The starting design is a nanobody that sets all three CDR loops against the strands and loops of its target, a CHRD domain-containing protein from a Vulcanimicrobiota bacterium.

Target: MKLNAQNGSGENGSATLTDGNGGVTVVISLTGAPASAQPAHIHDGTCADLKGVAYALKDVVNGSSTTSVPGTTVAALMAKPYAINVHESAANLGKYVACGELTASSSM

Starting design: ELQLVESGGGLVQAGGSLTVSCAASGDISNVLFMGWSRQAPGKERELVAEIDDGGYTNYADTVKGRFTISRDNAKNTLYLQMNSLKPEDTAMYYCAALEKGGPYSGGQHWGQGTQVTVSG

Backbone model:
């Protein structure tokens, strides 16, 4: 799935979700990302209407993050609106730098 | 307006334990998640623990296995239990909340902080 830059960050890329071993592996890959850690989550809602955290992901460091999310499946994550959002830093969580919606668009 | 008040900081010996608390008041209906951050002198602020509405928790690697975040929903109070404290844990500890803002941003809130000092 695609992650689009937010707020002029220049951070674009993708997330790959793979079922396995009682959970989902989420791999984030961004270009234009800094070396410093950027917090990431799976949120309820959409990129335009981001709601609470459903699952925490490993910080994106040098544009990379790999997280094993237990107790869910790719099918469950596709069954309702979720978005992967990356925040600028722990000191500025309110500036979003990349986001993508897990649910395919209506033109799927 | 959302207000966050930390308490419970203090001086503790290395290897000791301490619990810090954060009381949240005001309108919490737009809070996306809450957590604990810390900032040592001359260092950047780092997010050490977070908890969502469903009770899902996440920790920085530097504190995993030693710190536990929890929440009392009846009191709107966030806790951080810190065990096996090290001098490196010395920092000002801030309660943090992220409120929903505009479509692509949010409002970050901080308390005044509570100092934790680990000697030894």
């Amino acid at each position: 799935m695609k992650l689009n830059a937010q707020n002029g960050s220049g951070e674009n890329g993708s997330a790959t979700l793979t079922d396995g071993n009682g959970g989902v592996t989420v791999v984030i890959s961004l270009t234009g990302a800094p070396a410093s850690a950027q917090p990431a989550h799976i949120h309820d809602g959409t990129c335009a209407d981001l709601k609470g955290v459903a699952y925490a992901l490993k910080d994106v460091v040098n544009g990379s993050s790999t997280t094993s999310v237990p107790g869910t499946t790719v099918a469950a994550l596709m069954a309702k609106p979720y978005a992967i959002n990356v925040h600028e830093s722990a000191a500025n969580l309110g500036k979003y730098v990349a986001c993508g919606e897990l649910t395919a668009s209506s033109s799927m | 307006e959302l207000q966050l008040v930390e308490s419970g900081g203090g001086l503790v010996q290395a290897g000791g334990s301490l619990t810090v608390s954060c009381a949240a008041s005001g309108d919490i209906s737009n809070v996306l998640f809450m957590g604990w951050s810390r900032q040592a002198p001359g260092k950047e602020r780092e997010l050490v623990a977070e908890i969502d509405d469903g009770g899902y928790t996440n920790y920085a690697d530097t504190v995993k296995g030693r710190f536990t975040i929890s929440r009392d929903n009846a009191k709107n109070t966030l806790y951080l239990q810190m065990n096996s404290l090290k001098p490196e844990d010395t920092a000002m500890y801030y309660c943090a909340a992220l409120e929903k803002g505009g479509p692509y941003s949010g409002g970050q809130h901080w308390g005044q902080g509570t100092q934790v000092t680990v000697s030894g």

Each chain is numbered sequentially, without antibody conventions. CDR1 lies over target residues including Gly52, Val53 and Leu93. CDR2 meets target His41, Tyr55 and Ala56, while CDR3 reaches the target loops around Asn7, Asp49 and Gly94. All structures and outcomes here are computed, not measured. Each trial alters the template, the best design so far.

Q: Binder Lys100 forms a salt bridge with target Asp49 but sits near target Lys51, while binder Ser105 grazes target Gly94 and Tyr96. What do Lys100 to Asn and Ser105 to Val do?

A: The variant ranks about level, so the template stays. Asn100 hydrogen-bonds to target Asp49, and Val105 remains peripheral. Relief from repulsion may offset the lost salt bridge.

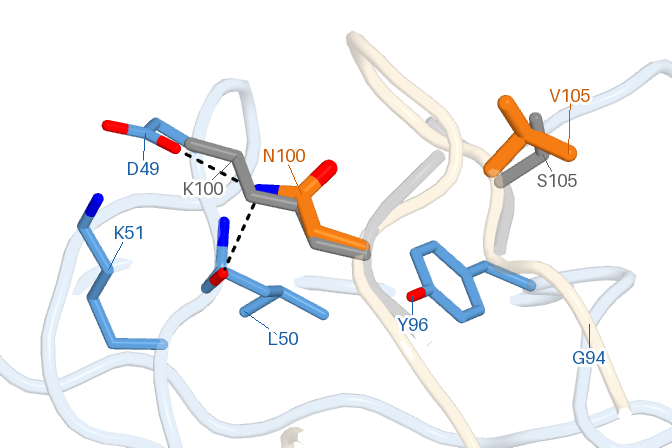
Lys100 to Asn and Ser105 to Val near target Asp49, Lys51 and Tyr96, with old side chains gray, new ones orange and target residues blue. Only one of the repeated predictions is pictured each time, with dashes for its possible hydrogen bonds; only those that persist from model to model count as bonds in the text.

Q: Binder Phe33 rests against target His41, Val53 and Leu93, and binder Gln108 hydrogen-bonds to that leucine's backbone. How do Phe33 to Tyr, Ser105 to Asn and Gln108 to Ile fare?

A: The design ranks lower, with no reliable pose. Burying a hydroxyl or losing the hydrogen bond could be responsible.

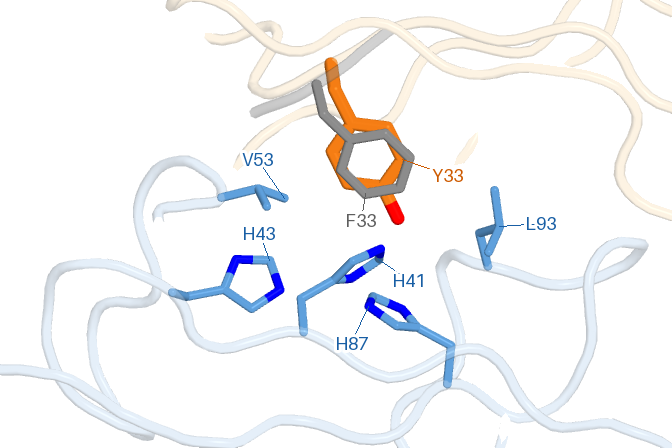
Phe33 to Tyr beside target His41, Val53 and Leu93.

Q: Binder Leu32 touches target Lys51 and Gly52. What follows from Leu32 to His with Ser105 to Tyr?

A: Computed binding goes down. Placement is uncertain, so contacts cannot show which substitution costs more.

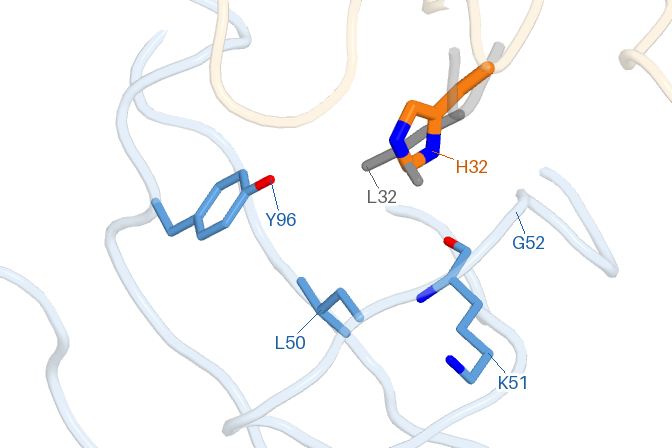
Leu32 to His beside target Lys51 and Gly52.

Q: Binder Pro103 only brushes target Ala48. What if Pro103 to Ile accompanies Phe33 to Arg, replacing the ring against target Val53 and Leu93?

A: The variant comes out behind in the prediction and finds no dependable pose. Arginine's charge probably suits that hydrophobic patch poorly.

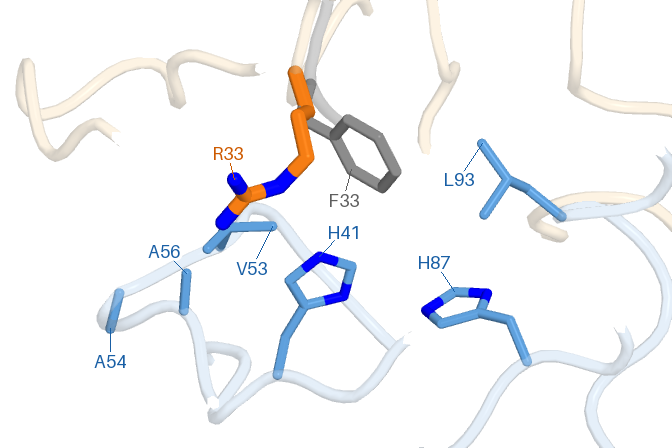
Phe33 to Arg, overlaid on the template's pose, near target His41, Val53 and Leu93.

Q: Binder Tyr56 lies against target Tyr55 and Ala56. How does Tyr56 to Phe do alongside Leu32 to Phe, by target Lys51?

A: It ranks lower, and its contacts are unresolved. Extra bulk at 32 and the missing hydroxyl at 56 are both possible causes.

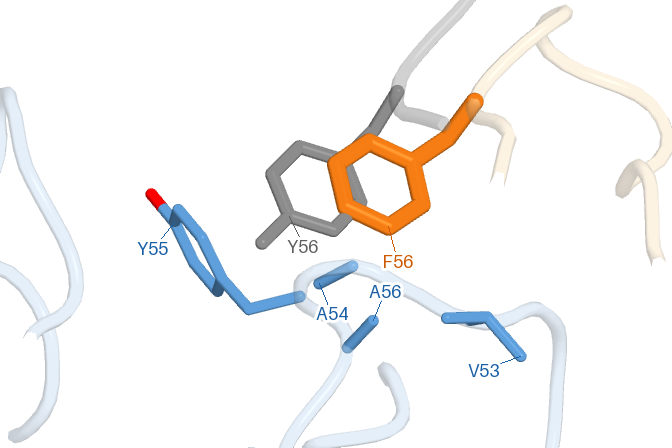
Tyr56 to Phe beside target Tyr55 and Ala56.

Q: Binder Asp52 touches target Val53, and binder Gln108 meets target Leu93. What about Asp52 to Met with Gln108 to His?

A: This design is predicted to bind more tightly and becomes the template. Met52 spans target Val53, Tyr55 and Ala56. His108 contacts target Ala91 and Leu93 and hydrogen-bonds to both backbones, though binder Trp110 loses its contact with that alanine. Better nonpolar coverage and the added hydrogen bond may both contribute.

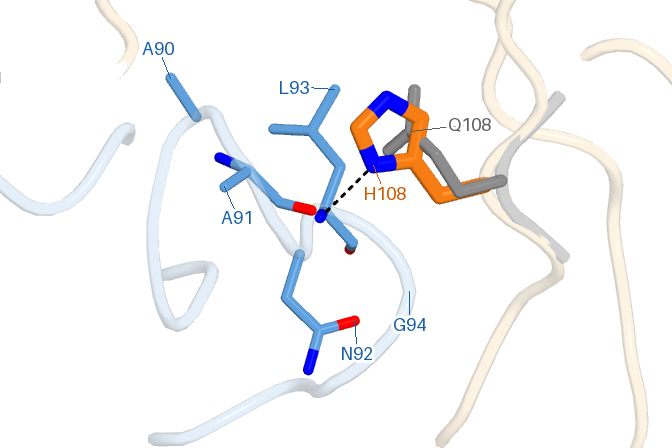
Gln108 to His beside target Ala91 and Leu93.

Q: Binder Leu98 leans on target Leu93. What happens with Leu98 to Ile and, near target Gly94, Ser105 to Lys?

A: Computed binding falls sharply, leaving no trustworthy pose. Isoleucine branches closer to the backbone and may fit badly, but the added charge could also matter.

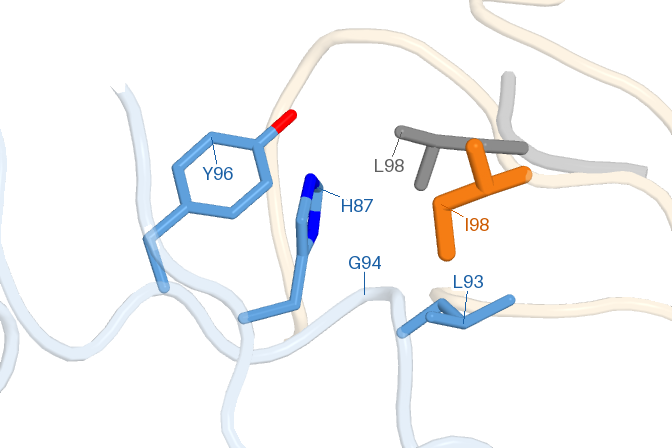
Leu98 to Ile near target His87 and Leu93.

Q: In this template, binder Leu32 shares a backbone hydrogen bond with target Val53, which binder Asp53 scarcely reaches. What do Leu32 to Asp and Asp53 to Leu bring?

A: The variant ranks far lower and cannot be placed reliably. Losing leucine's nonpolar packing at 32 is a plausible cause.

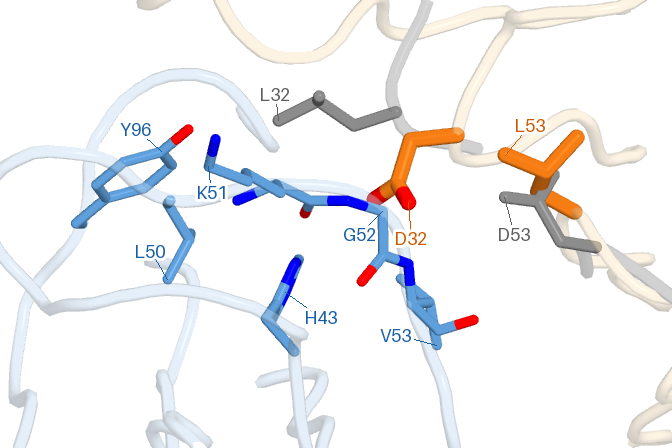
Leu32 to Asp and Asp53 to Leu, overlaid on the template's pose, near target Gly52 and Val53.

Q: With binder Leu32 against target Lys51 and binder Tyr56 against target Tyr55, how do Leu32 to His and Tyr56 to Phe combine?

A: They come out far behind in the prediction, without a clear pose. Both have appeared in losing pairs, but neither is tested alone.

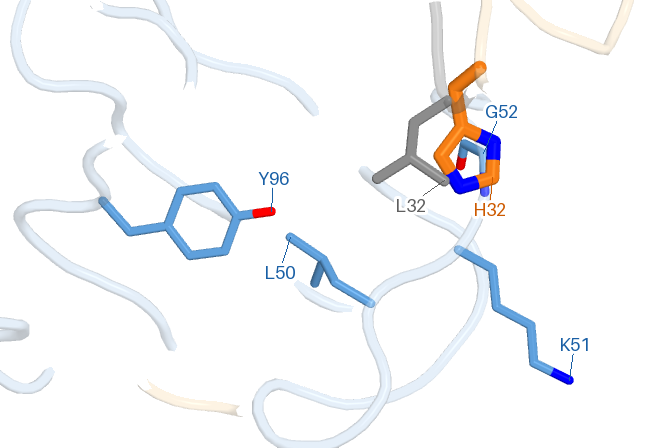
Leu32 to His near target Leu50, Lys51 and Gly52.

Q: Binder Met52 covers target Val53, Tyr55 and Ala56. Binder Tyr104 touches target Gln6, Cys47 and Ala48, and forms a backbone hydrogen bond with target Asn7. What of Met52 to Arg with Tyr104 to Ile?

A: Predicted binding is much weaker and the pose uncertain. Charge on a nonpolar patch, the loss of a broad ring, or both may explain it.

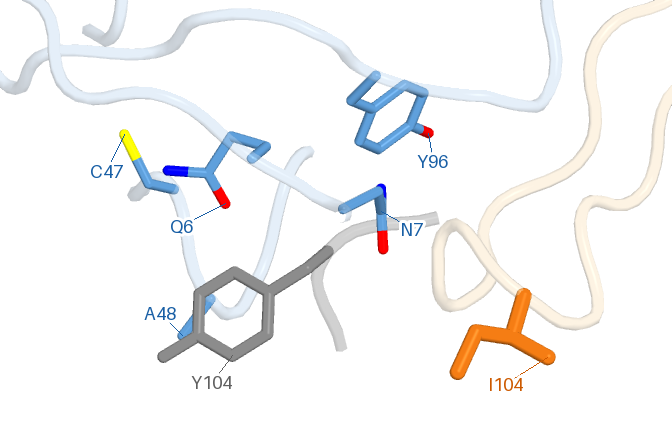
Tyr104 to Ile, overlaid on the template's pose, near target Gln6, Asn7 and Cys47.

Q: Binder Glu50 hydrogen-bonds to target His41. What if Glu50 to Thr joins Leu32 to Asp, beside target Lys51?

A: The design ranks far lower, with no settled placement. Threonine may be too short to reach the histidine, and aspartate again removes nonpolar surface.

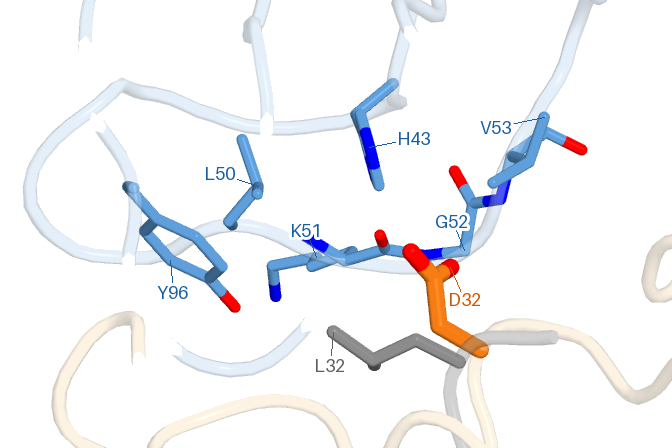
Leu32 to Asp, overlaid on the template's pose, near target Lys51 and Gly52.

Q: Binder His108 engages target Ala91 and Leu93, while binder Ser105 skims target Tyr96. How do His108 to Gln and Ser105 to Gly fare?

A: Computed binding goes down. Gln108 bonds to the backbones of target Ala90 and Leu93 but no longer packs against target Ala91. The Gly105 backbone bonds to target Tyr96, and binder Tyr104 leaves target Ala48. Lost packing seems to outweigh the new bond.

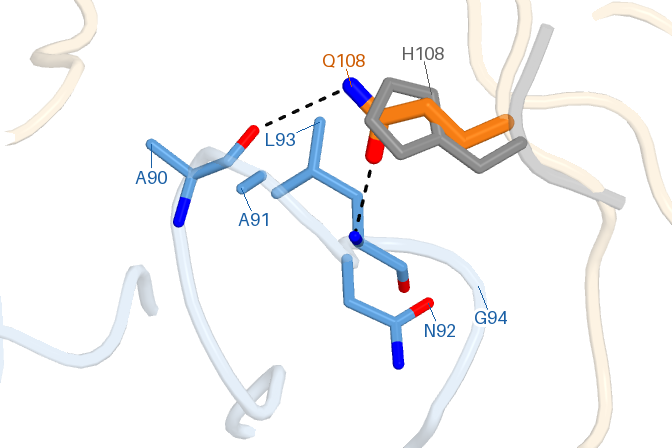
His108 to Gln beside target Ala90, Ala91 and Leu93.

Q: Binder Met52 sits on target Val53, which binder Asp53 hardly contacts. What do Met52 to Leu and Asp53 to Val do?

A: The pair ranks higher and is carried forward. Leu52 keeps target Val53 and Tyr55. Binder Val53 nestles against target Gly52 and Val53, pairing backbones with the latter. This closer fit probably outweighs the lost contacts, including binder Phe33's with target His41.

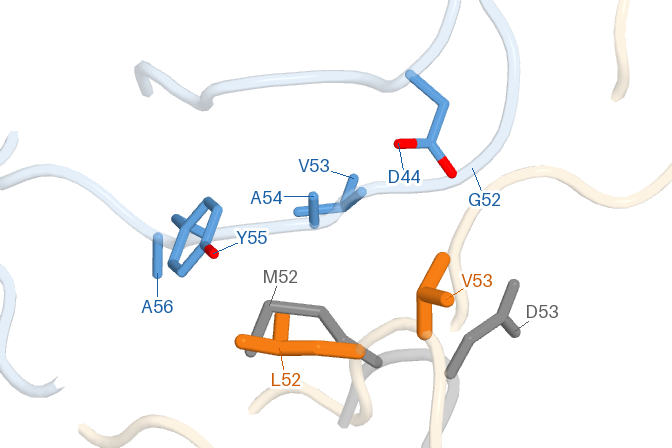
Met52 to Leu and Asp53 to Val near target Gly52, Val53 and Tyr55.

Q: Binder Phe33 now bridges target Val53 and Leu93. What comes of Phe33 to Leu with Ser105 to Gly?

A: The variant is predicted to bind much more weakly. Leu33 reaches only target Val53, and binder Tyr104 trades packing against target Gln6 and Cys47 for Asn7. Uncovering target Leu93 may be the main cost.

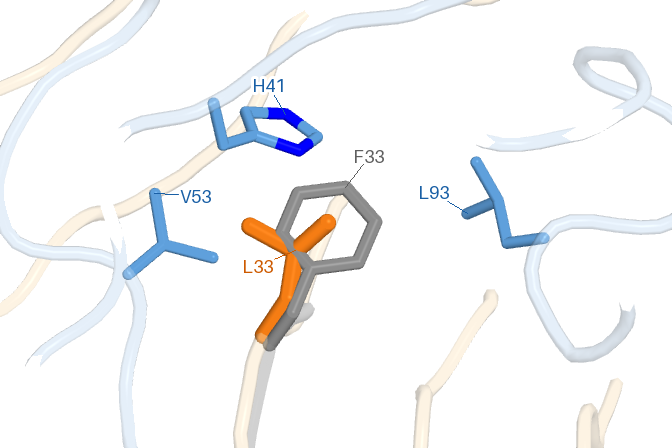
Phe33 to Leu near target Val53 and Leu93.

Q: Binder Asn58 touches target Ala56, and binder Ala96 just reaches target Leu93. What about Asn58 to Thr and Ala96 to Leu, together with Phe33 to Leu?

A: The trio comes out ahead in the prediction and becomes the template. Thr58 keeps target Ala56. Leu33 again misses target Leu93, but binder Leu96 and Leu47 now cover it. Binder Leu47 also gains target Ala90, and binder Pro103 gains target Ala48. The larger residue at 96 likely compensates for the smaller one at 33, a reason to judge neighboring side chains together.

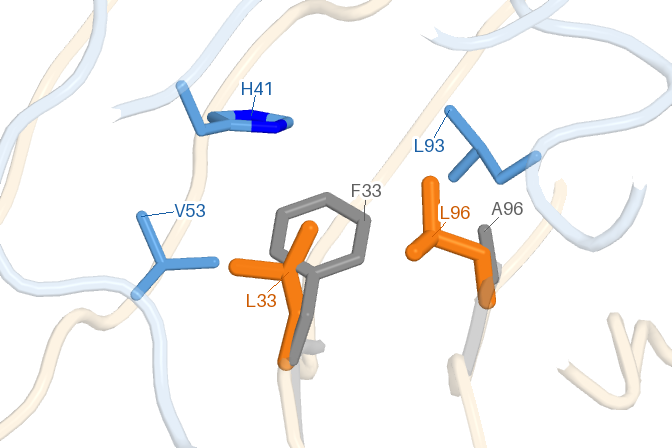
Phe33 to Leu and Ala96 to Leu around target Val53 and Leu93.

Q: Binder Leu52 covers target Val53 and Tyr55, and binder Val53 meets target Gly52 and Val53. How do Leu52 to Tyr and Val53 to Ala fare?

A: They rank far lower, with no reliable pose. Tyrosine may crowd the site while alanine underfills it.

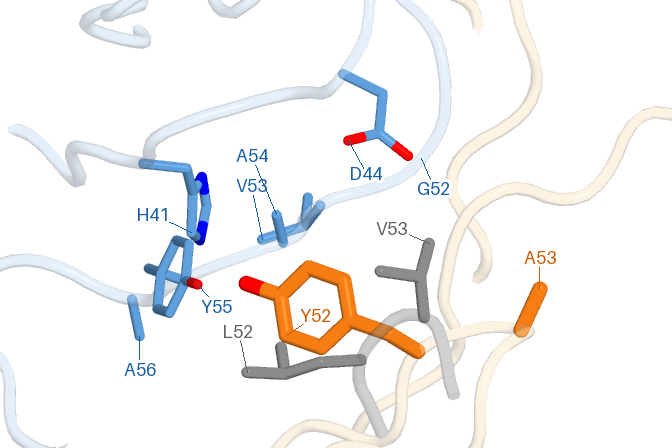
Leu52 to Tyr and Val53 to Ala, overlaid on the template's pose, near target Gly52, Val53 and Tyr55.

Q: Binder Ser105 and Gly107 both lightly touch target Gly94. What follows from Ser105 to Gly with Gly107 to Leu?

A: Computed binding goes up, and both substitutions enter the template. Neither new residue makes much contact. Binder Tyr104, however, now packs against target Asn7 and Lys95 and pairs backbones with target Tyr96, while the loop releases target Gln6 and Ala48. Relocating the glycine may let CDR3 settle differently.

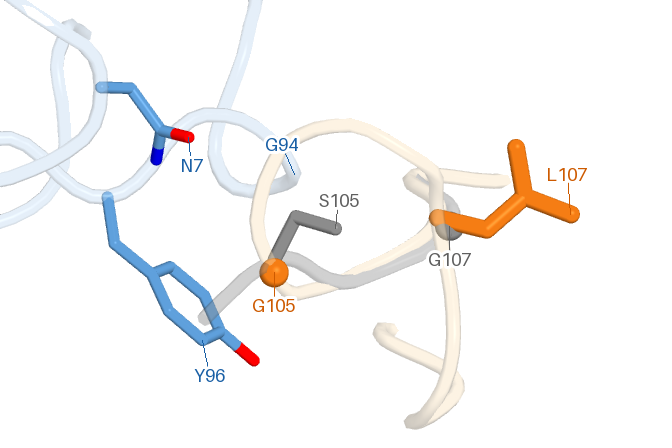
Ser105 to Gly and Gly107 to Leu near target Asn7, Gly94 and Tyr96.

Q: Binder Val53 and Gly106 pair backbones with target Val53 and Gly94, respectively. What do Val53 to Asp and Gly106 to Glu do?

A: Computed binding drops steeply. Both backbone bonds survive, and Glu106 touches target Tyr96. But Asp53 loses packing against target Val53 and sits near target Asp44, suggesting repulsion. Binder Tyr104 also loses packing against target Asn7 and Lys95.

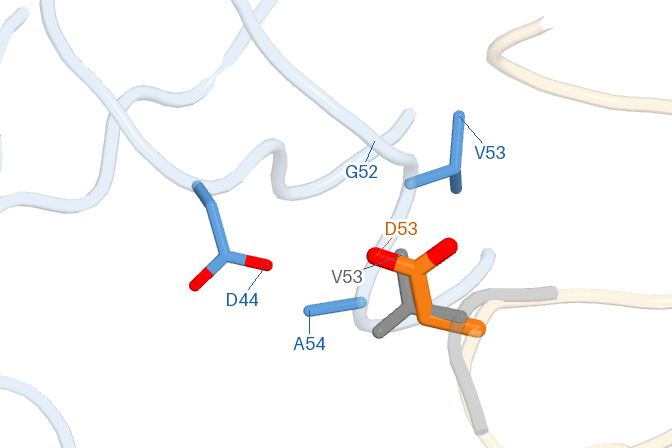
Val53 to Asp near target Asp44, Gly52 and Val53.

The best design ranks far above the start and has a confidently predicted interface. It carries Phe33 to Leu, Asp52 to Leu, Asp53 to Val, Asn58 to Thr, Ala96 to Leu, Ser105 to Gly, Gly107 to Leu and Gln108 to His.

Final design: ELQLVESGGGLVQAGGSLTVSCAASGDISNVLLMGWSRQAPGKERELVAEILVGGYTTYADTVKGRFTISRDNAKNTLYLQMNSLKPEDTAMYYCLALEKGGPYGGLHHWGQGTQVTVSG

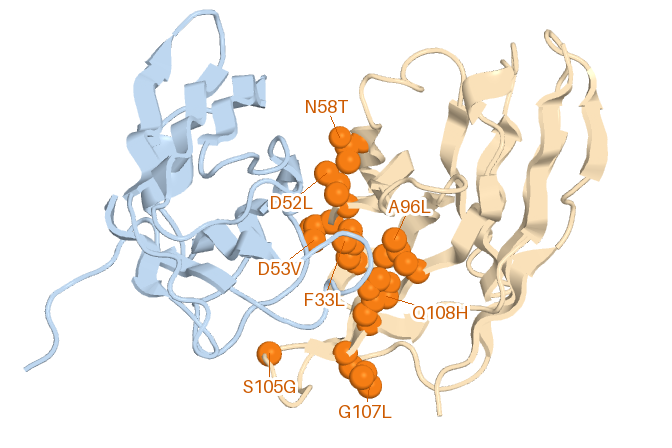
The final complex, with the target pale blue, the binder pale orange and changed side chains as orange spheres.

The predictions favor medium-sized aliphatic side chains at binder 32, 52 and 53, along target Leu50 to Tyr55. They favor surrounding target Leu93 with binder leucines at 47, 96 and 98, with leucine at 33 succeeding only alongside Leu96 and Thr58. Around this core, they retain binder Glu50 for target His41, Asp61 for target Lys58, Lys100 for target Asp49 and His108 for the target's Ala91 and Leu93 backbones, plus a CDR3 whose Tyr104 and Gly106 pair with the target's main chain. Although substitutions are never tried singly, the predictions argue against charge at binder 32, 33, 52 or 53, bulky rings at 32 or 52, and leaving target Leu93 uncovered.